# Mutations in a nanobody against a bacterial PAS domain protein

The target was a PAS domain S-box protein from a Gammaproteobacteria bacterium, and the sequence used may represent a single domain. Its site combined a partly hydrophobic helical surface with neighbouring polar loops.

Target sequence: MNYSQEFENISDLIHNASVGIHFVNSDGIIIYANSTELEMLGYTEGEYIGHHTSEFQLEDHILCDMMTRLGQQETLKNYPAKVKAKQGVKYVLFNSTAYFKDEKFVHTRCFAADIYKPVYDAFVSHSEYFK

Starting nanobody (VHH): DVQLQESGGGLVQAGGSLRLSCAASGSIDSIFMIGWWRQAPGKEREFVARIFKGGSTKLADSVKGRFTISIDSAENTLALQMNRLKPEDTAVYYCFAHYFGDYWGQGTQVTVSS

All structures and binding effects described here were predicted computationally rather than measured. Numbering is sequential along each chain, not by an antibody scheme.

In the starting binder, CDR1 residues F32 and M33 together covered target D60, L63, C64 and M67. In CDR2, R50 formed a salt bridge with target D60, F52 lay among target H52, S54, D60, L63 and C64, and K53 and S56 hydrogen-bonded to target H52 and S54, respectively. CDR3 residues H98 and F100 reached target C64, T68 and Q72.

## R50Y+G54D

R50Y+G54D came out behind the starting design in the prediction. Binder R50 had paired with target D60, and binder G54 had grazed target D27. The candidate could not be placed reliably, possibly because it removed a positive charge and added a negative one near these acidic residues.

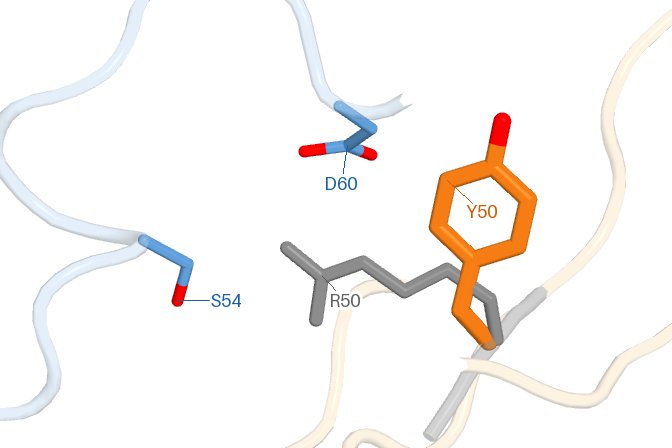
R50Y overlaid on the earlier pose near target S54 and D60, with the old side chain gray, the new one orange and target residues blue. Dashes in these pictures mark polar contacts in a single prediction; a bond that most other predictions lack is treated as absent in the text.

## K58N

With K58N in CDR2, the starting design became less likely to bind, by the model. The lysine had made only marginal contact with target D60, yet the candidate had no dependable pose. Longer-range charge attraction, which neutral asparagine cannot supply, may have mattered.

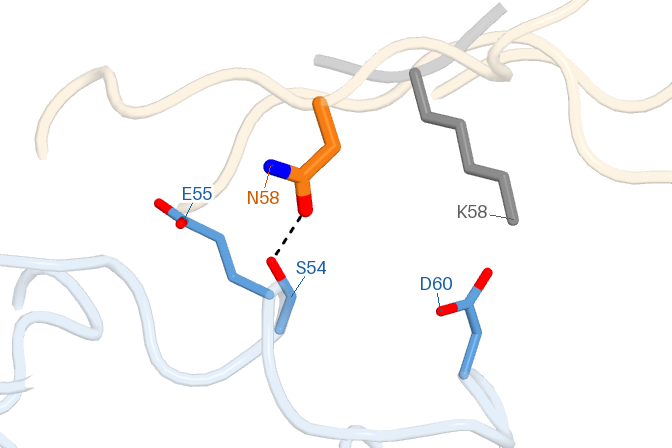
K58N with target S54, E55 and D60.

## F52L

F52L was predicted to diminish binding relative to the start. The CDR2 phenylalanine had spanned target H52, S54, D60, L63 and C64, whereas leucine left the binder's position uncertain. Hydrophobicity alone therefore seemed insufficient without the broad, flat ring.

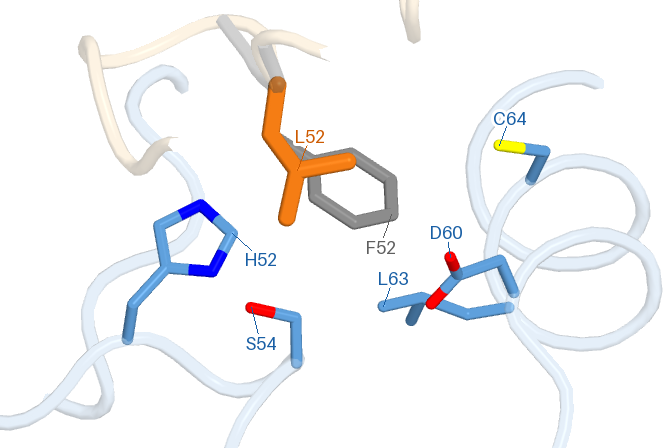
F52L overlaid on the earlier pose, with target H52, S54, D60, L63 and C64.

## R50Y+F52H

The modelled interface deteriorated when R50Y+F52H was applied to the starting design. Tyrosine removed the charge facing target D60, while histidine offered target L63 and C64 a smaller, more polar ring. No reliable complex emerged, and the two effects could not be separated.

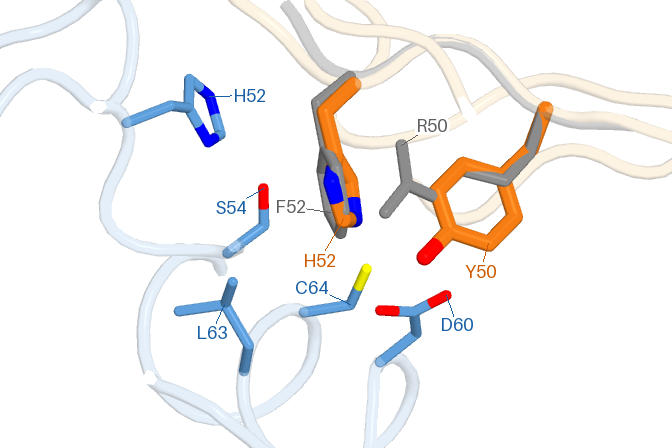
R50Y+F52H overlaid on the earlier pose, with target H52, S54, D60, L63 and C64.

## Y99H

Y99H came out ahead of the start in the prediction and became the best design so far. Neither side chain at this CDR3 position touched the target consistently, and binder M33 lost its contact with target D60. The contacts did not explain the gain.

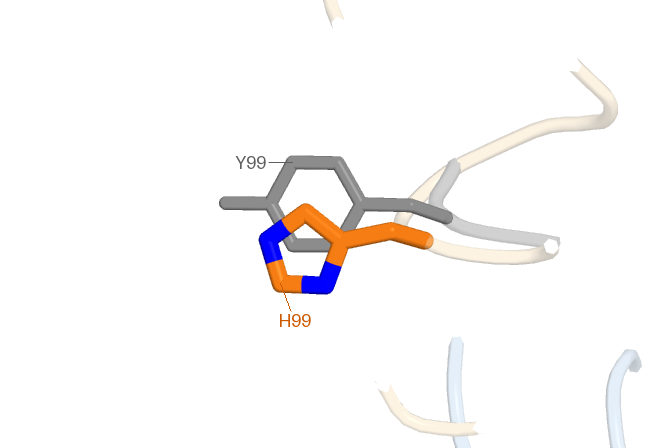
Y99H, with no target residue near enough to be drawn.

## F32Y+F52L

Added to the Y99H design, F32Y+F52L was predicted to diminish binding greatly. Binder F32 had rested against target L63 and M67, a nonpolar patch that may not suit a hydroxyl. The candidate lacked a trustworthy pose, but F52L had already been unfavorable alone, so the tyrosine's role remained unclear.

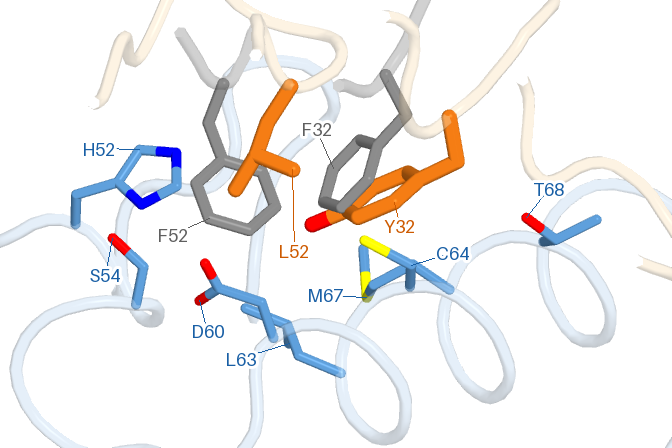
F32Y+F52L with target residues including H52, L63, C64 and M67.

## K58Y+F100H

K58Y+F100H fell far behind the Y99H design in the prediction. In that design, binder K58 formed a salt bridge with target D60, and binder F100 lay against target G71. The candidate's placement was unresolved. Losing the lysine's charge was a plausible cause, as with K58N, although the histidine may have contributed.

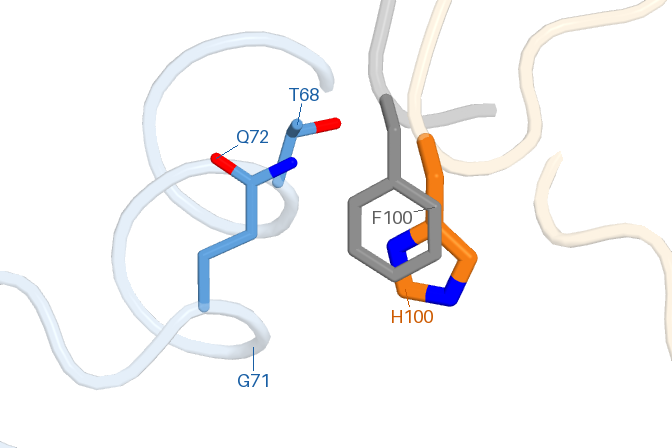
F100H with target T68, G71 and Q72.

## S56D+G101L

S56D+G101L made the Y99H design less likely to bind, by the model. The CDR2 aspartate kept serine's hydrogen bond to target S54 and contacted target H52, but it sat near target E55, suggesting charge repulsion. In CDR3, glycine had brushed target T68, and the larger leucine found no consistent partner.

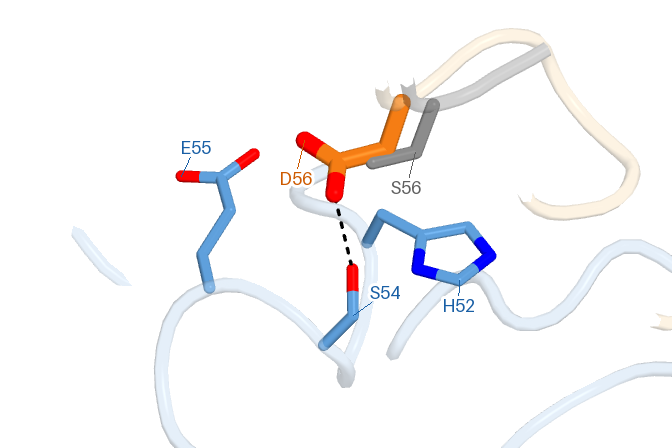
S56D with target H52, S54 and E55.

## R50M

With R50M, the modelled interface deteriorated sharply from that of the Y99H design. Methionine is long and flexible like arginine but cannot form the salt bridge with target D60, and no credible pose was found. This single mutation pointed to the importance of the charged group.

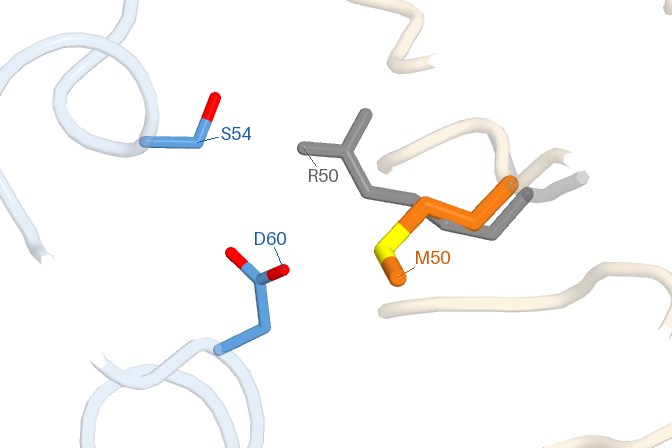
R50M with target S54 and D60.

## F32L+F52N

By the model, F32L+F52N was much less likely to bind than the best design so far. It removed the CDR1 ring that had met target L63 and M67, along with the CDR2 ring between target H52 and C64. The new contacts were uncertain. Small, polar asparagine was probably a poor substitute, but neither mutation was isolated.

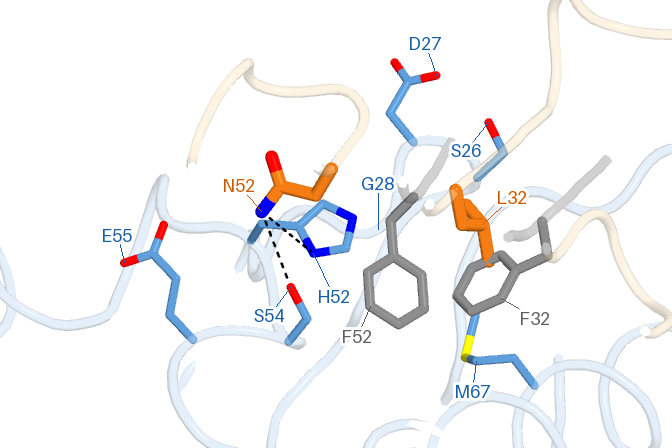
F32L+F52N with target residues including D27, H52, S54 and M67.

## K53T

K53T came out behind the Y99H design in the prediction. The backbone hydrogen bond to target H52 persisted, and the CDR2 threonine additionally touched target D27 and hydrogen-bonded to its backbone. These contacts did not account for the decline, although losing a positive charge near that aspartate might have.

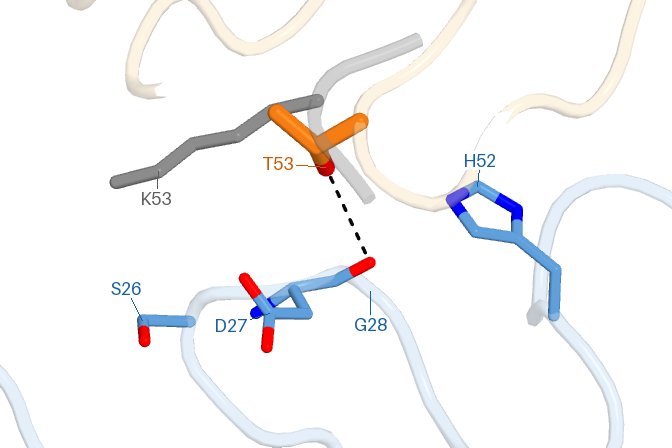
K53T with target S26, D27, G28 and H52.

## H98S+F100N

H98S+F100N was predicted to boost binding and joined Y99H in the best design so far. In CDR3, serine stayed against target C64 but lost histidine's hydrogen bonds to the C64 backbone and to target T68. Asparagine gave up phenylalanine's contact with target G71 and only skimmed target T68 and Q72. This sparser interface offered no clear explanation, and neither mutation could be credited alone.

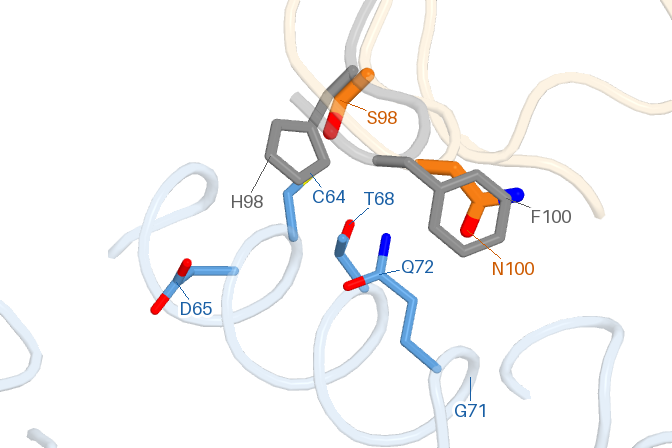
H98S+F100N with target C64, D65, T68, G71 and Q72.

## F32Q+F52Y

F32Q+F52Y came out far behind the new best design in the prediction. Binder F32 had covered target L63, C64 and M67, and binder F52 had shared L63 and C64. Both replacements added polar groups, which may have suited this hydrophobic surface poorly, and the binder could not be positioned with confidence.

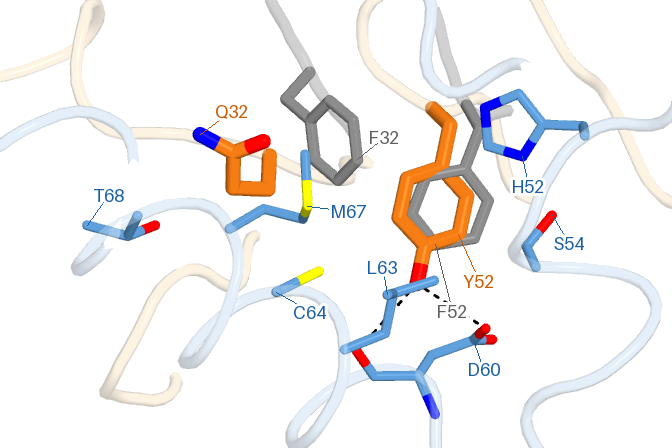
F32Q+F52Y with target residues including H52, D60, L63, C64 and M67.

## S98P

S98P caused the modelled interface to deteriorate markedly from the best design so far. Proline touched target C64 as serine had, but contacts shifted elsewhere. Binder F52 lost target C64, binder K53 exchanged a salt bridge with target D27 for contact with target S26 and a hydrogen bond to its backbone, and binder H99 reached target T68. Proline's constrained backbone may have distorted CDR3.

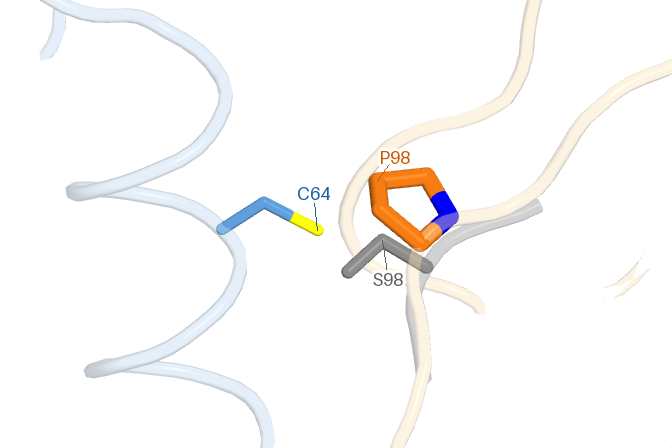
S98P with target C64, the old binder overlaid on the new pose.

## S98N+N100F

S98N+N100F left predicted binding essentially unchanged and was not carried forward. Binder N98 kept the contact with target C64 and added a hydrogen bond to target T68. Replacing the loosely engaged asparagine, binder F100 lay against target M67, T68 and G71 and made a backbone hydrogen bond to target Q72. The added contacts thus brought no evident advantage.

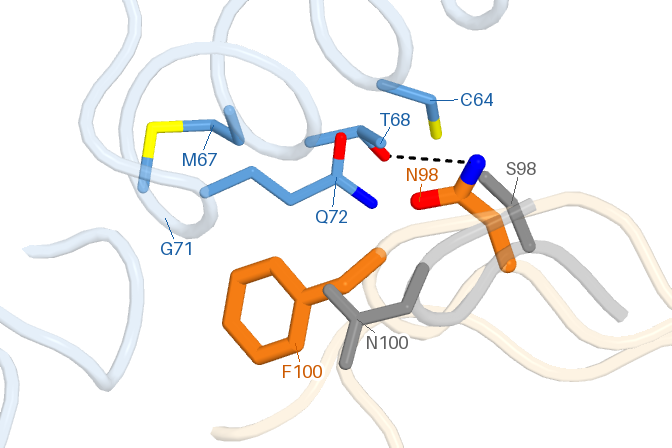
S98N+N100F with target C64, M67, T68, G71 and Q72.

## K53Y+G54N

Relative to the best design so far, K53Y+G54N was predicted to diminish binding severely. Binder K53 had made a salt bridge with target D27 and a backbone hydrogen bond to target H52, while binder G54 lay just within reach of D27. No dependable arrangement resulted, perhaps through lost charge, added bulk or the loss of glycine's flexibility.

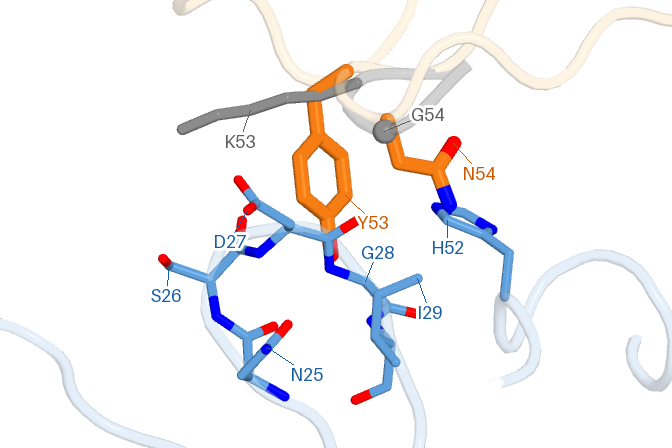
K53Y+G54N overlaid on the earlier pose, with target residues including S26, D27, G28 and H52.

## F52L on H98S+Y99H+F100N

In this background, F52L made the nanobody far less likely to bind, by the model. Phenylalanine had again bridged target H52, S54, D60, L63 and C64, and leucine again gave no reliable placement. The altered CDR3 apparently had not relieved the need for the ring.

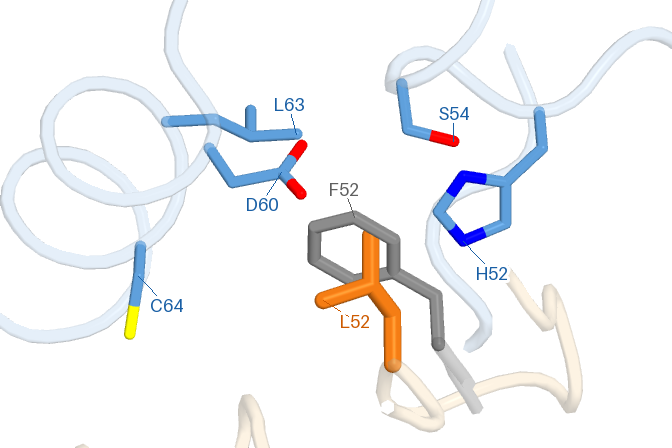
F52L with target H52, S54, D60, L63 and C64.

## F32L+S98H

With F32L+S98H, the modelled interface improved greatly over the best design so far, and both mutations were kept. The CDR1 leucine lost phenylalanine's contact with target L63 but retained target C64 and M67. The restored CDR3 histidine stayed against C64 and regained its hydrogen bond to target T68. Elsewhere, binder N100 gained a hydrogen bond to target Q72, and binder K53 traded its salt bridge with target D27 for a hydrogen bond to the backbone of target S26. The smaller leucine may have let the polar CDR3 residues settle against the helix, but the mutations were not tested separately.

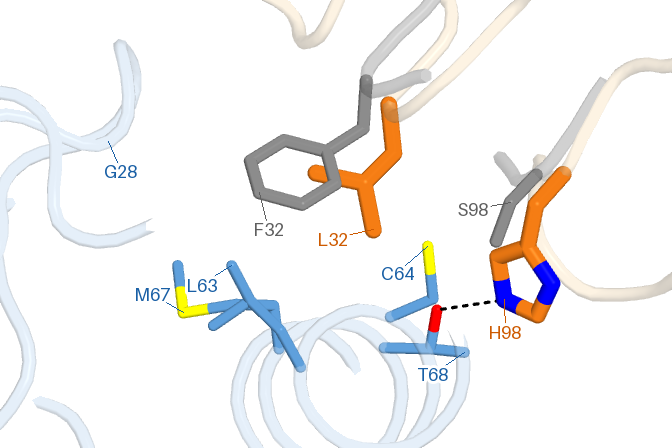
F32L+S98H with target G28, L63, C64, M67 and T68.

## The final design: F32L+Y99H+F100N

This last candidate was the best overall and came out far ahead of the start in the prediction, with a confidently modelled interface. Because binder position 98 had reverted to histidine, the net mutations were F32L+Y99H+F100N.

Final sequence: DVQLQESGGGLVQAGGSLRLSCAASGSIDSILMIGWWRQAPGKEREFVARIFKGGSTKLADSVKGRFTISIDSAENTLALQMNRLKPEDTAVYYCFAHHNGDYWGQGTQVTVSS

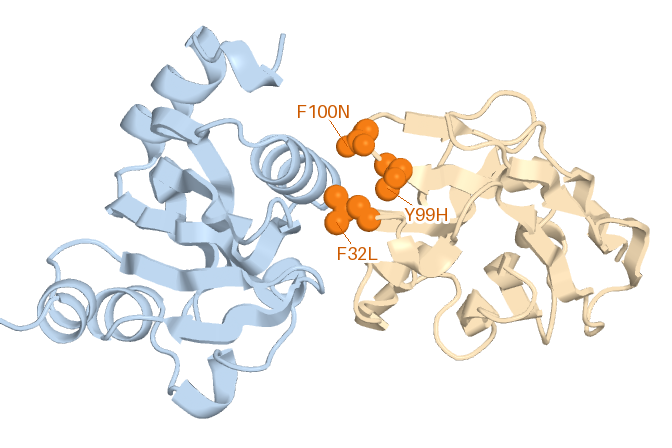
The final complex, with the target pale blue, the binder pale orange and side chains that differ from the start as orange spheres.

## What the predictions favored at this site

The predictions favored an intact CDR2, with F52 spanning target H52, S54, D60, L63 and C64, and positively charged R50 facing D60. They also preferred lysines at binder positions 53 and 58, near target D27 and D60, and retained neutral S56 for the hydrogen bond to target S54.

Along the helix, the favored binder placed hydrophobic L32 against target C64 and M67, and M33 against target D60 and C64. Polar H98 and N100 in CDR3 hydrogen-bonded to target T68 and Q72, although both positions tolerated alternatives. Binder H99 was preferred to tyrosine without a steady contact of its own.

The predictions disfavored every candidate that replaced binder F52, removed a CDR2 positive charge, added an aspartate near target D27 or E55, or put proline at binder position 98, although the aspartates were tested only alongside other mutations. Additional contacts alone were not a reliable sign of better predicted binding.